The target is mannosyl-glycoprotein endo-beta-N-acetylglucosaminidase from Actinomycetes, an enzyme of the family that cuts N-linked glycans within their core; the sequence may be a single domain: MPDAAVPAAQCTLPGSGFTLTGEQITNARIIAQIALDRGLPQRAVVIALATAMQESRLRNIDYGDRDSLGLFQQRPSQGWGTPQQVQDPAYAAGKFYDHLVQVPDWPTRRLTDAAQIVQRSGFPEAYQKHEVMAVELAAALAHGDLACS

Where does a binder sit on it? The site combines a strand, Tyr63 to Asp65, with the loops around it and a patch near the end of the chain. Its character changes from place to place. Arg57 and Lys129 are positive, Asp62, Asp65 and Asp67 are negative, Arg66 sits among those acids, and Phe123 offers an aromatic surface beside Glu125.

The binder is a nanobody, numbered straight along its chain, and it begins as this template: QVQLVESGGGSVQAGGSLRLSCAASGSVSRFSAMGWFRQAPGKEREGVAALLLLFDDEYYANSVKGRFTVSLDNAKNTVYLQMNSLKPEDTALYYCAARRRTRGKEVTKDSDIYWGQGTQVTVSA

In silico complex, binder last:
Amino acid sequence: MPDAAVPAAQCTLPGSGFTLTGEQITNARIIAQIALDRGLPQRAVVIALATAMQESRLRNIDYGDRDSLGLFQQRPSQGWGTPQQVQDPAYAAGKFYDHLVQVPDWPTRRLTDAAQIVQRSGFPEAYQKHEVMAVELAAALAHGDLACS
Amino acid sequence: QVQLVESGGGSVQAGGSLRLSCAASGSVSRFSAMGWFRQAPGKEREGVAALLLLFDDEYYANSVKGRFTVSLDNAKNTVYLQMNSLKPEDTALYYCAARRRTRGKEVTKDSDIYWGQGTQVTVSA
């Protein structure tokens, strides 16, 4: 007799109802853990989550513009690391935080401005729309409030 | 080579509308982004609106949000910019641009941004 199929893990943010796949949650947990390991405030996690959502939809992708790769779409040709390194979620988050902490006033600066200074994208305002989701997700990760199925 | 041909520019009074078109010579499915930049005399070129095709997203500069709408007709390989409630500060040369989609390798010249020749938009007070 067949076992009942177990559906793929999926988590829902309780406030917004925004739904994340198991892959997205796994990557979000790594992003949050790297900030915690470095003693960075929750604002760093919020900015990183919003940035990764814009760049890759929180997926560790092996494609992108030019030679961009991974969660943060970091470019090996621009000194972010080897192709293998920038596709390592922990490495990529670490490199993002390395640059974020150098941004003047980053904890109080507008999210999209801080992200843009790090990412140097052609679309400076693109990160801001993710802030509400990122605040909720960062809080949920810290407190275990995700509704997963 | 990809060729981008803009049309629809012109002169209009403040409060008016214009629709820009940008036809690509090849399939837009090969682009990661396609959209519009503008440059006013003495200013740097700035992004106005774009389709971010990797994840079916849209981008708008804050100065144009709520007034401009970008859209795509896949069958015609044409991106449009609907510009409503135009202001004198929207006066600029508007360029269509497209960025080639890649597979995570350092890109050659063929994967650079492709630019159109530009179409002038002039908004009088």

How does it hold on? Its CDR2 brings Ala50, Leu52 and Tyr59 to the target's Phe123, Leu54 to Tyr63 and Gly64, Phe55 to Ser56 and Arg57, and Asp57 into salt bridges with Arg57 and Lys129. Framework Asn62 hydrogen-bonds to Glu125. From CDR1, Ser32 hydrogen-bonds to Asp65. In CDR3, Arg99 forms a salt bridge with Asp65, and Thr102 bonds to Gly64 and Arg66. All of this, structures and binding changes alike, is what a computer model predicts, not something anyone has observed.

What happens if A33I and L52E go in together? In the template, Ala33 in CDR1 has no steady contact, while Leu52 in CDR2 rests against the target's Phe123. Predicted binding is greatly reduced, and the template stays. The model can no longer place the binder with confidence, so there are no new contacts to read. A charged Glu is probably a poor partner for an aromatic ring, though A33I may share the blame.

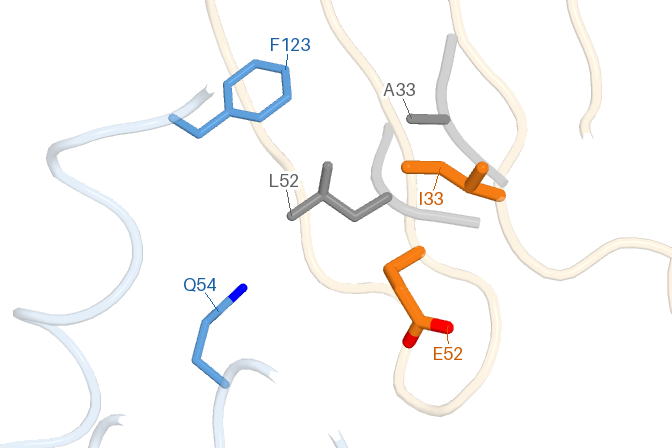
The edits L52E and A33I near the target's Gln54 and Phe123, with the old side chains in gray, the new ones in orange and the target's residues in blue. Throughout, dashed lines are the polar contacts of just the one model drawn; the text goes by what most predictions agree on, which may be fewer bonds.

Can a positive charge replace a negative one in CDR2? The next design pairs D57R with V107Y. The binder's Asp57 bridges to the target's Arg57 and Lys129; Val107 in CDR3 only grazes Asp67. The answer is a large drop in predicted binding, so the template is kept. No trustworthy placement remains. Putting Arg opposite two positive residues likely replaces attraction with repulsion, but the part played by V107Y is unknown.

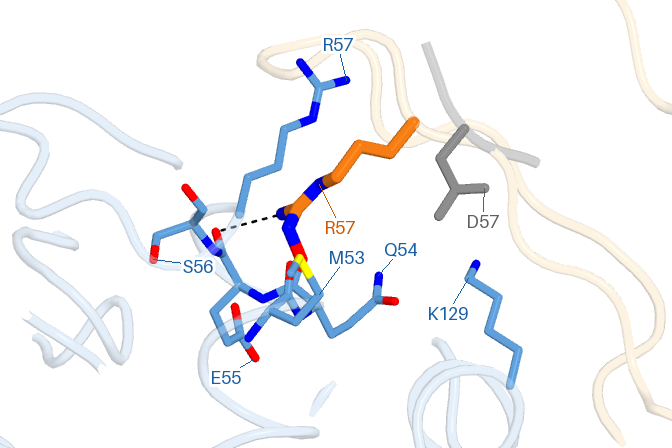
The edit D57R, drawn with the target's Arg57 and Lys129 and their neighbors Met53 to Ser56.

And what if the pair facing Asp65 is changed, with S32H and R99Q? Ser32 hydrogen-bonds to that Asp, and Arg99 forms a salt bridge with it while lying close to the like-charged Arg66. Here too predicted binding is much reduced, and the edits are dropped. The model gives no reliable pose. Gln carries no charge, so it cannot keep the salt bridge, which is a plausible reason; S32H remains a second suspect.

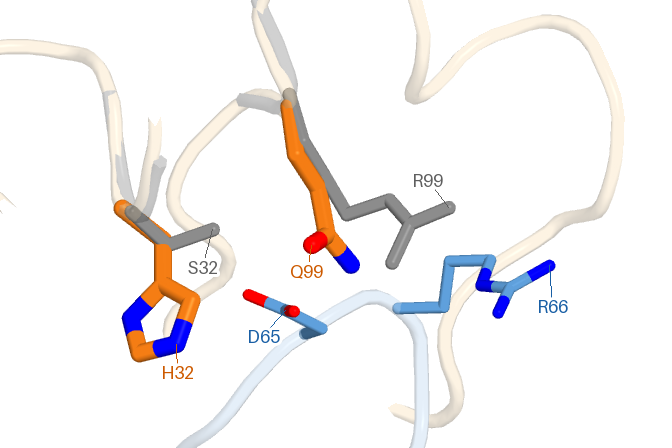
The edits R99Q and S32H beside the target's Asp65 and Arg66, with the variant laid onto the earlier design's pose.

Does Phe55 need to be aromatic? F55Q tests that, in company with V107D. Phe55 lies against the target's Ser56 and Arg57, and Val107 has its slight touch on Asp67. Predicted binding falls far below the template's, which therefore carries on. With no dependable pose, the cause stays open: Gln gives up the ring's broad nonpolar surface, and V107D sets an acid near an acid.

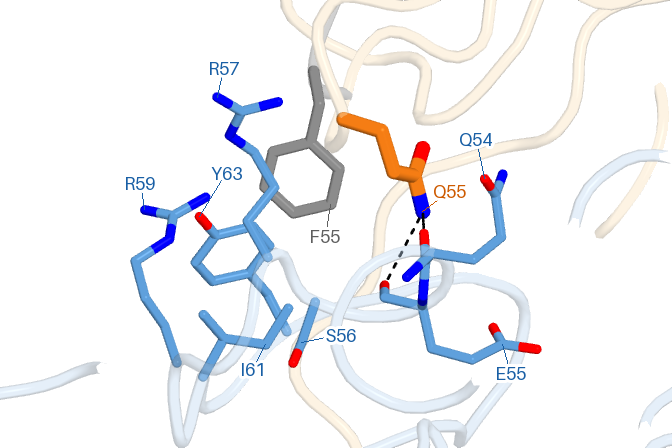
The edit F55Q among target residues that include Ser56, Arg57 and Tyr63.

What can edits do where there is almost nothing to lose? R101K and K105E both fall in CDR3, at residues with no steady contact in the template. This time predicted binding is greatly improved, and the design becomes the new template. Lys101 now just reaches Gly64 and Glu105 just reaches Asp67. Elsewhere, Ala33 settles on Phe123 and Asp112 gains a salt bridge with Arg75. These distant gains may matter more than the faint new touches, but the contacts do not settle it, nor do they divide the credit between the edits.

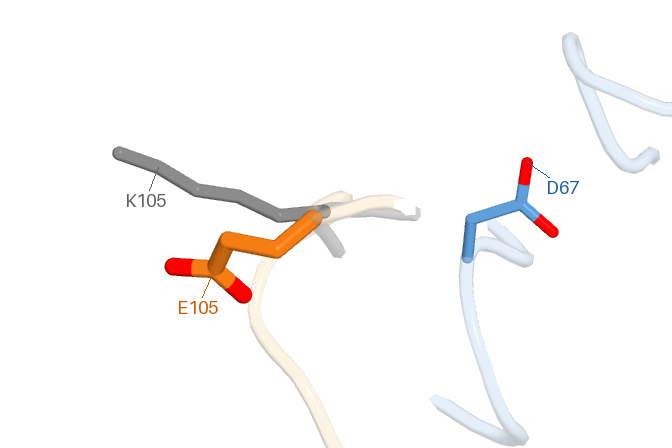
The edit K105E, shown with the target's Asp67.

Can a residue that touches nothing still count? S111N is made alone, and Ser111 has no steady contact with the target. Predicted binding is improved, so Asn111 is carried forward. Asn111 has no steady contact either. Nearby, Asp112 now forms a salt bridge with Arg66 where it had only packed against it, and Glu106 leaves Ser77. The stronger pairing of opposite charges could help, though the link to the edit is indirect.

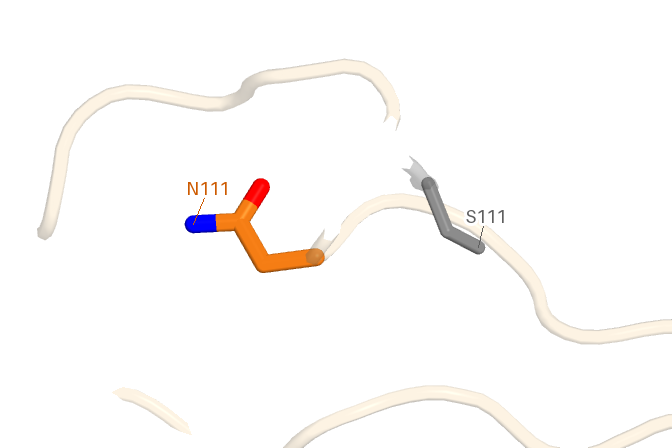
The edit S111N, with the old binder laid onto the new pose and no target residue close enough to be drawn.

Is Arg at position 101 as good as Lys after all? K101R restores the original residue, now alongside F31L in CDR1. Lys101 barely meets Gly64, and Phe31 has no steady contact. Predicted binding is reduced by a wide margin, and the template keeps Lys101 and Phe31. Arg101 does gain packing on Tyr63, yet Ala33 loses Phe123 and Asp112 loses its salt bridge with Arg66. Those losses may outweigh the gain, but which edit brings them about cannot be told.

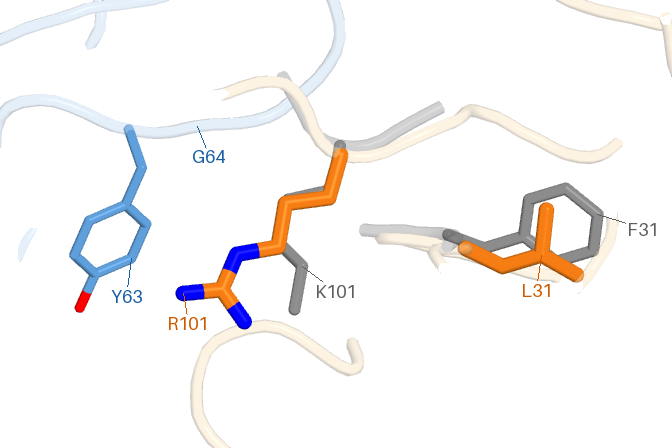
The edits K101R and F31L, with the target's Tyr63 and Gly64.

How much side chain does position 104 tolerate? G104N is a single edit, at a Gly that lightly touches the target's Asp67 and Leu69. Predicted binding is reduced, though not drastically, and Gly104 stays. Asn104 gains a backbone-to-backbone hydrogen bond with Asp62, while Asp112 trades its salt bridge with Arg66 for simple packing. A sizeable polar side chain may be ill suited to a spot near Leu69.

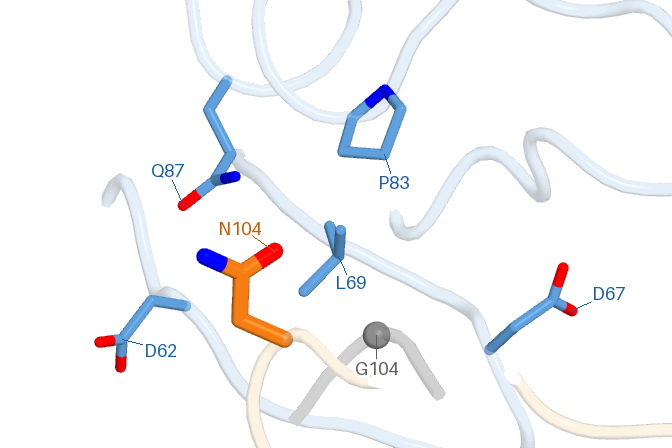
The edit G104N near the target's Asp62, Asp67 and Leu69.

Would a longer polar residue serve at position 102? T102Q comes with K109R. Thr102 shares a backbone-to-backbone hydrogen bond with Gly64, and its side chain bonds to the backbone of Arg66 and packs there; Lys109 has no steady contact. Predicted binding is improved, and both edits enter the template. Gln102 repeats every one of Thr102's contacts, and Arg109 still meets nothing. Gly104 picks up the backbone bond with Asp62, while Asp112 again loses its salt bridge with Arg66. With gains and losses mixed, the contacts do not really explain the result.

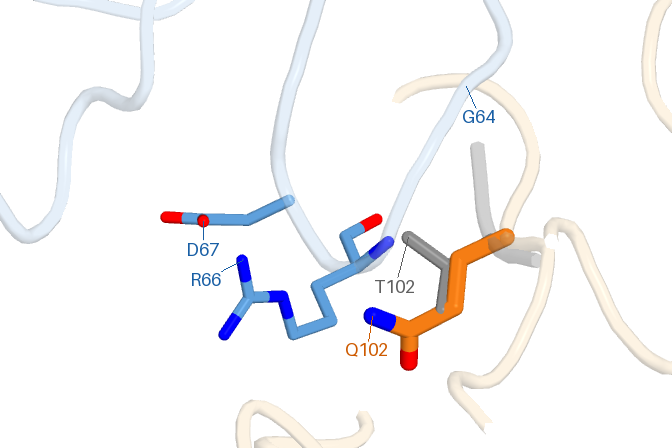
The edit T102Q beside the target's Gly64, Arg66 and Asp67.

Is there room beside Phe123 for something larger than Ala? A33T asks this by itself, since Ala33 now packs on that ring. The outcome is a large reduction in predicted binding, and Ala33 remains. Thr33 still packs on Phe123, and Val107 gains Asp67, but other contacts vanish: Phe37 with Gly122, the Gln102 side chain with the backbone of Arg66, and Arg103 with Tyr63. The extra bulk and polarity of Thr probably disturb a close fit.

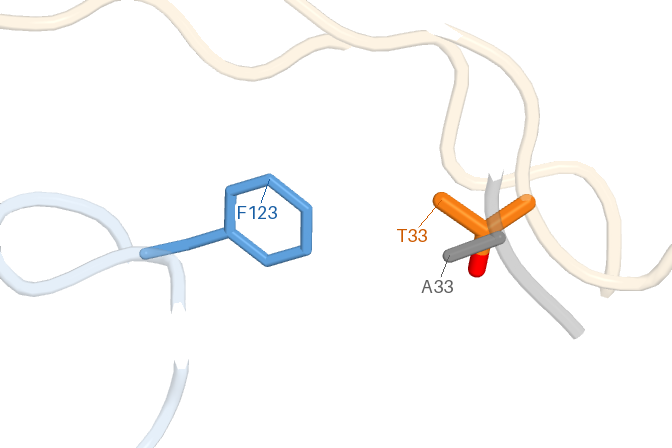
The edit A33T against the target's Phe123.

What if Phe55 becomes positive? F55R is joined by E105G. Phe55 still covers Ser56 and Arg57, while Glu105 has no steady contact at this stage. Predicted binding drops severely, and the template is unchanged. The model finds no pose it trusts. An Arg facing the target's own Arg57 invites repulsion, a likely factor, though E105G also removes a charge.

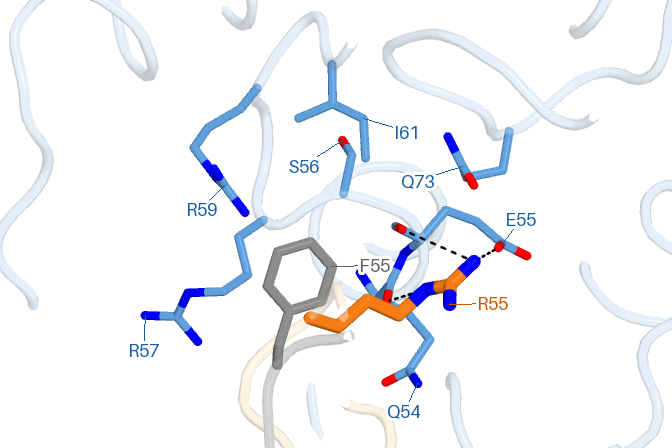
The edit F55R among the target's Ser56, Arg57 and surrounding residues.

Then does a bigger aromatic residue do better there? F55W is paired with Y59F. Besides Phe55's packing, the template has Tyr59 lying on Phe123, Glu125 and Ala126, with its side chain hydrogen-bonded to the backbone of Glu125. Once more predicted binding is far lower, and neither edit is kept. No confident placement survives. Phe lacks the hydroxyl that Tyr59 uses for its bond, which may be part of the cause; Trp's larger size may be another.

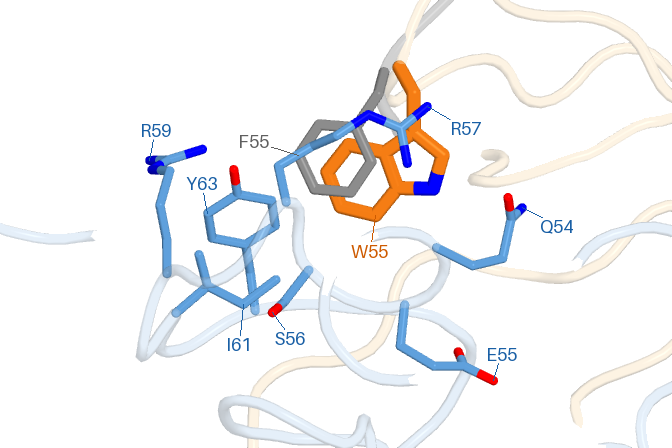
The edit F55W near the target's Ser56, Arg57 and Tyr63, with the variant laid onto the earlier design's pose.

Can greasy side chains take over in CDR3? R99L and Q102L arrive together. Arg99 packs on Asp65 and Arg66 and holds its salt bridge with Asp65; Gln102 keeps its bonds to Gly64 and Arg66. Predicted binding is greatly reduced, so Arg99 and Gln102 stay. The whole pose shifts, leaving Leu99 without a steady contact and Leu102 against Arg57. Leu cannot answer the charge of Asp65, which probably contributes.

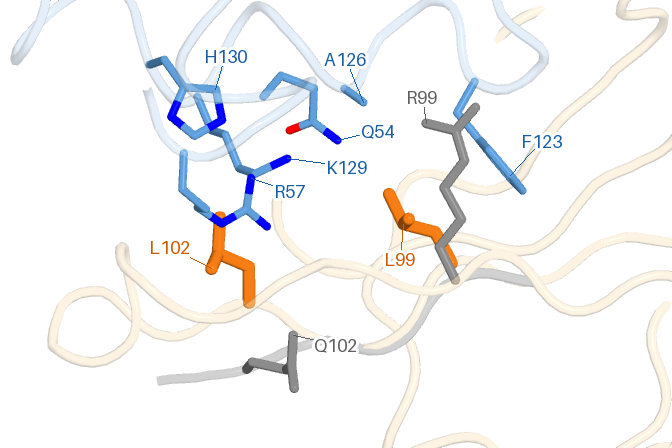
The edits Q102L and R99L, with the old binder laid onto the new pose and target residues including Arg57 and Phe123 drawn.

What of the smallest possible step at position 104? G104A is made with M34I. Gly104 holds its backbone bond with Asp62, and Met34 has no steady contact. Predicted binding is improved, and this design becomes the template. Ala104 keeps the backbone bond and adds packing on Asp62 and Leu69, while Ile34 still touches nothing. A small nonpolar side chain seems to suit this spot, although M34I may also contribute.

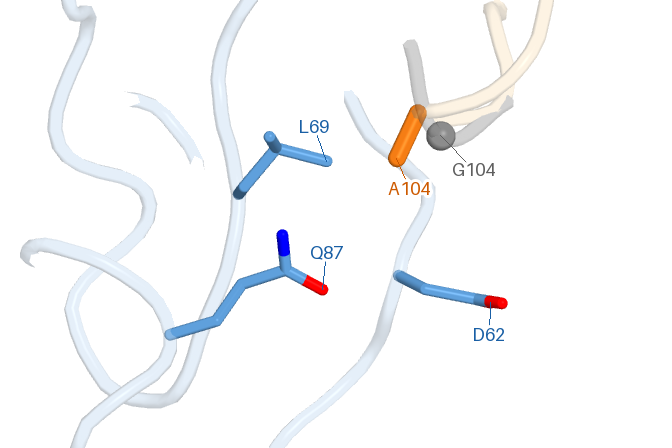
The edit G104A beside the target's Asp62, Leu69 and Gln87.

Finally, can Asp57 give up its charge but stay polar? D57Q is tried with R103G. Asp57 still bridges to Arg57 and Lys129, and Arg103 has a salt bridge with Asp62 and packs on Tyr63. Predicted binding is much reduced, and both edits are set aside. The pose is no longer reliable. Neither replacement carries a charge, so both sets of salt bridges are likely lost, and their separate costs are unknown.

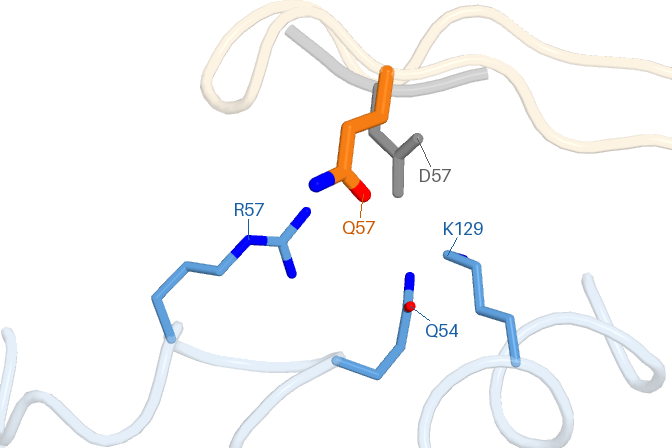
The edit D57Q near the target's Gln54, Arg57 and Lys129, with the variant laid onto the earlier design's pose.

The last template, with M34I, R101K, T102Q, G104A, K105E, K109R and S111N, is the best design overall, its predicted binding far better than the start's: QVQLVESGGGSVQAGGSLRLSCAASGSVSRFSAIGWFRQAPGKEREGVAALLLLFDDEYYANSVKGRFTVSLDNAKNTVYLQMNSLKPEDTALYYCAARRKQRAEEVTRDNDIYWGQGTQVTVSA

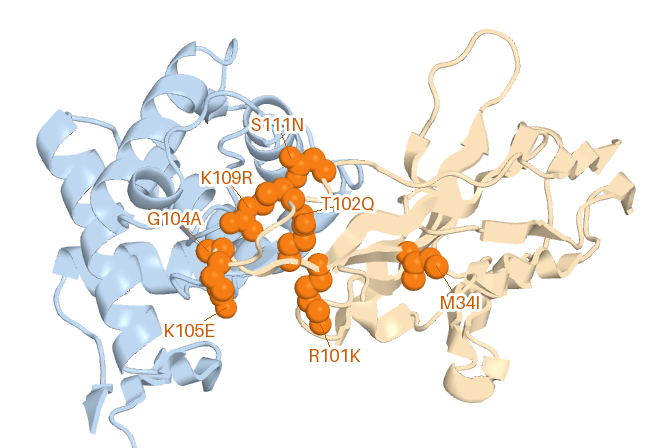
The whole final complex, with the target in pale blue, the binder in pale orange and the side chains that differ from the start as orange spheres.

So what does this target want from a binder? Around Phe123, the predictions favor nonpolar contact from Ala33, Phe37, Ala50 and Leu52. Ala33 is best left small, since Thr alone costs a great deal; the case against a charge at 52 rests on a paired edit. Opposite Arg57 and Lys129, position 57 appears to need a negative charge, as Arg and Gln both fail there, each with a companion edit. Opposite Asp65, Arg99 looks similarly valuable, because neither Gln nor Leu replaces it, again in pairs. At position 55, Gln, Arg and Trp all do badly in company, so Phe is the safe choice. Tyr59 and Asn62 both reach Glu125, but Asn62 is never tested.

In CDR3, the predictions favor Gln at 102 and a small Ala at 104, while Asn at 104 is a modest step back. Arg103 offers a positive charge to Asp62. Asn111 helps by itself, and in the final model its side chain hydrogen-bonds to the backbone of Asp67. Lys101 and Glu105 help as a pair for reasons the contacts leave unclear, and Glu105 even lies near the like-charged Asp62. The broad advice is to match charge with opposite charge, keep nonpolar surface on Phe123, avoid bulk where the fit is close, and remember that residues outside the contact surface can still shift the prediction.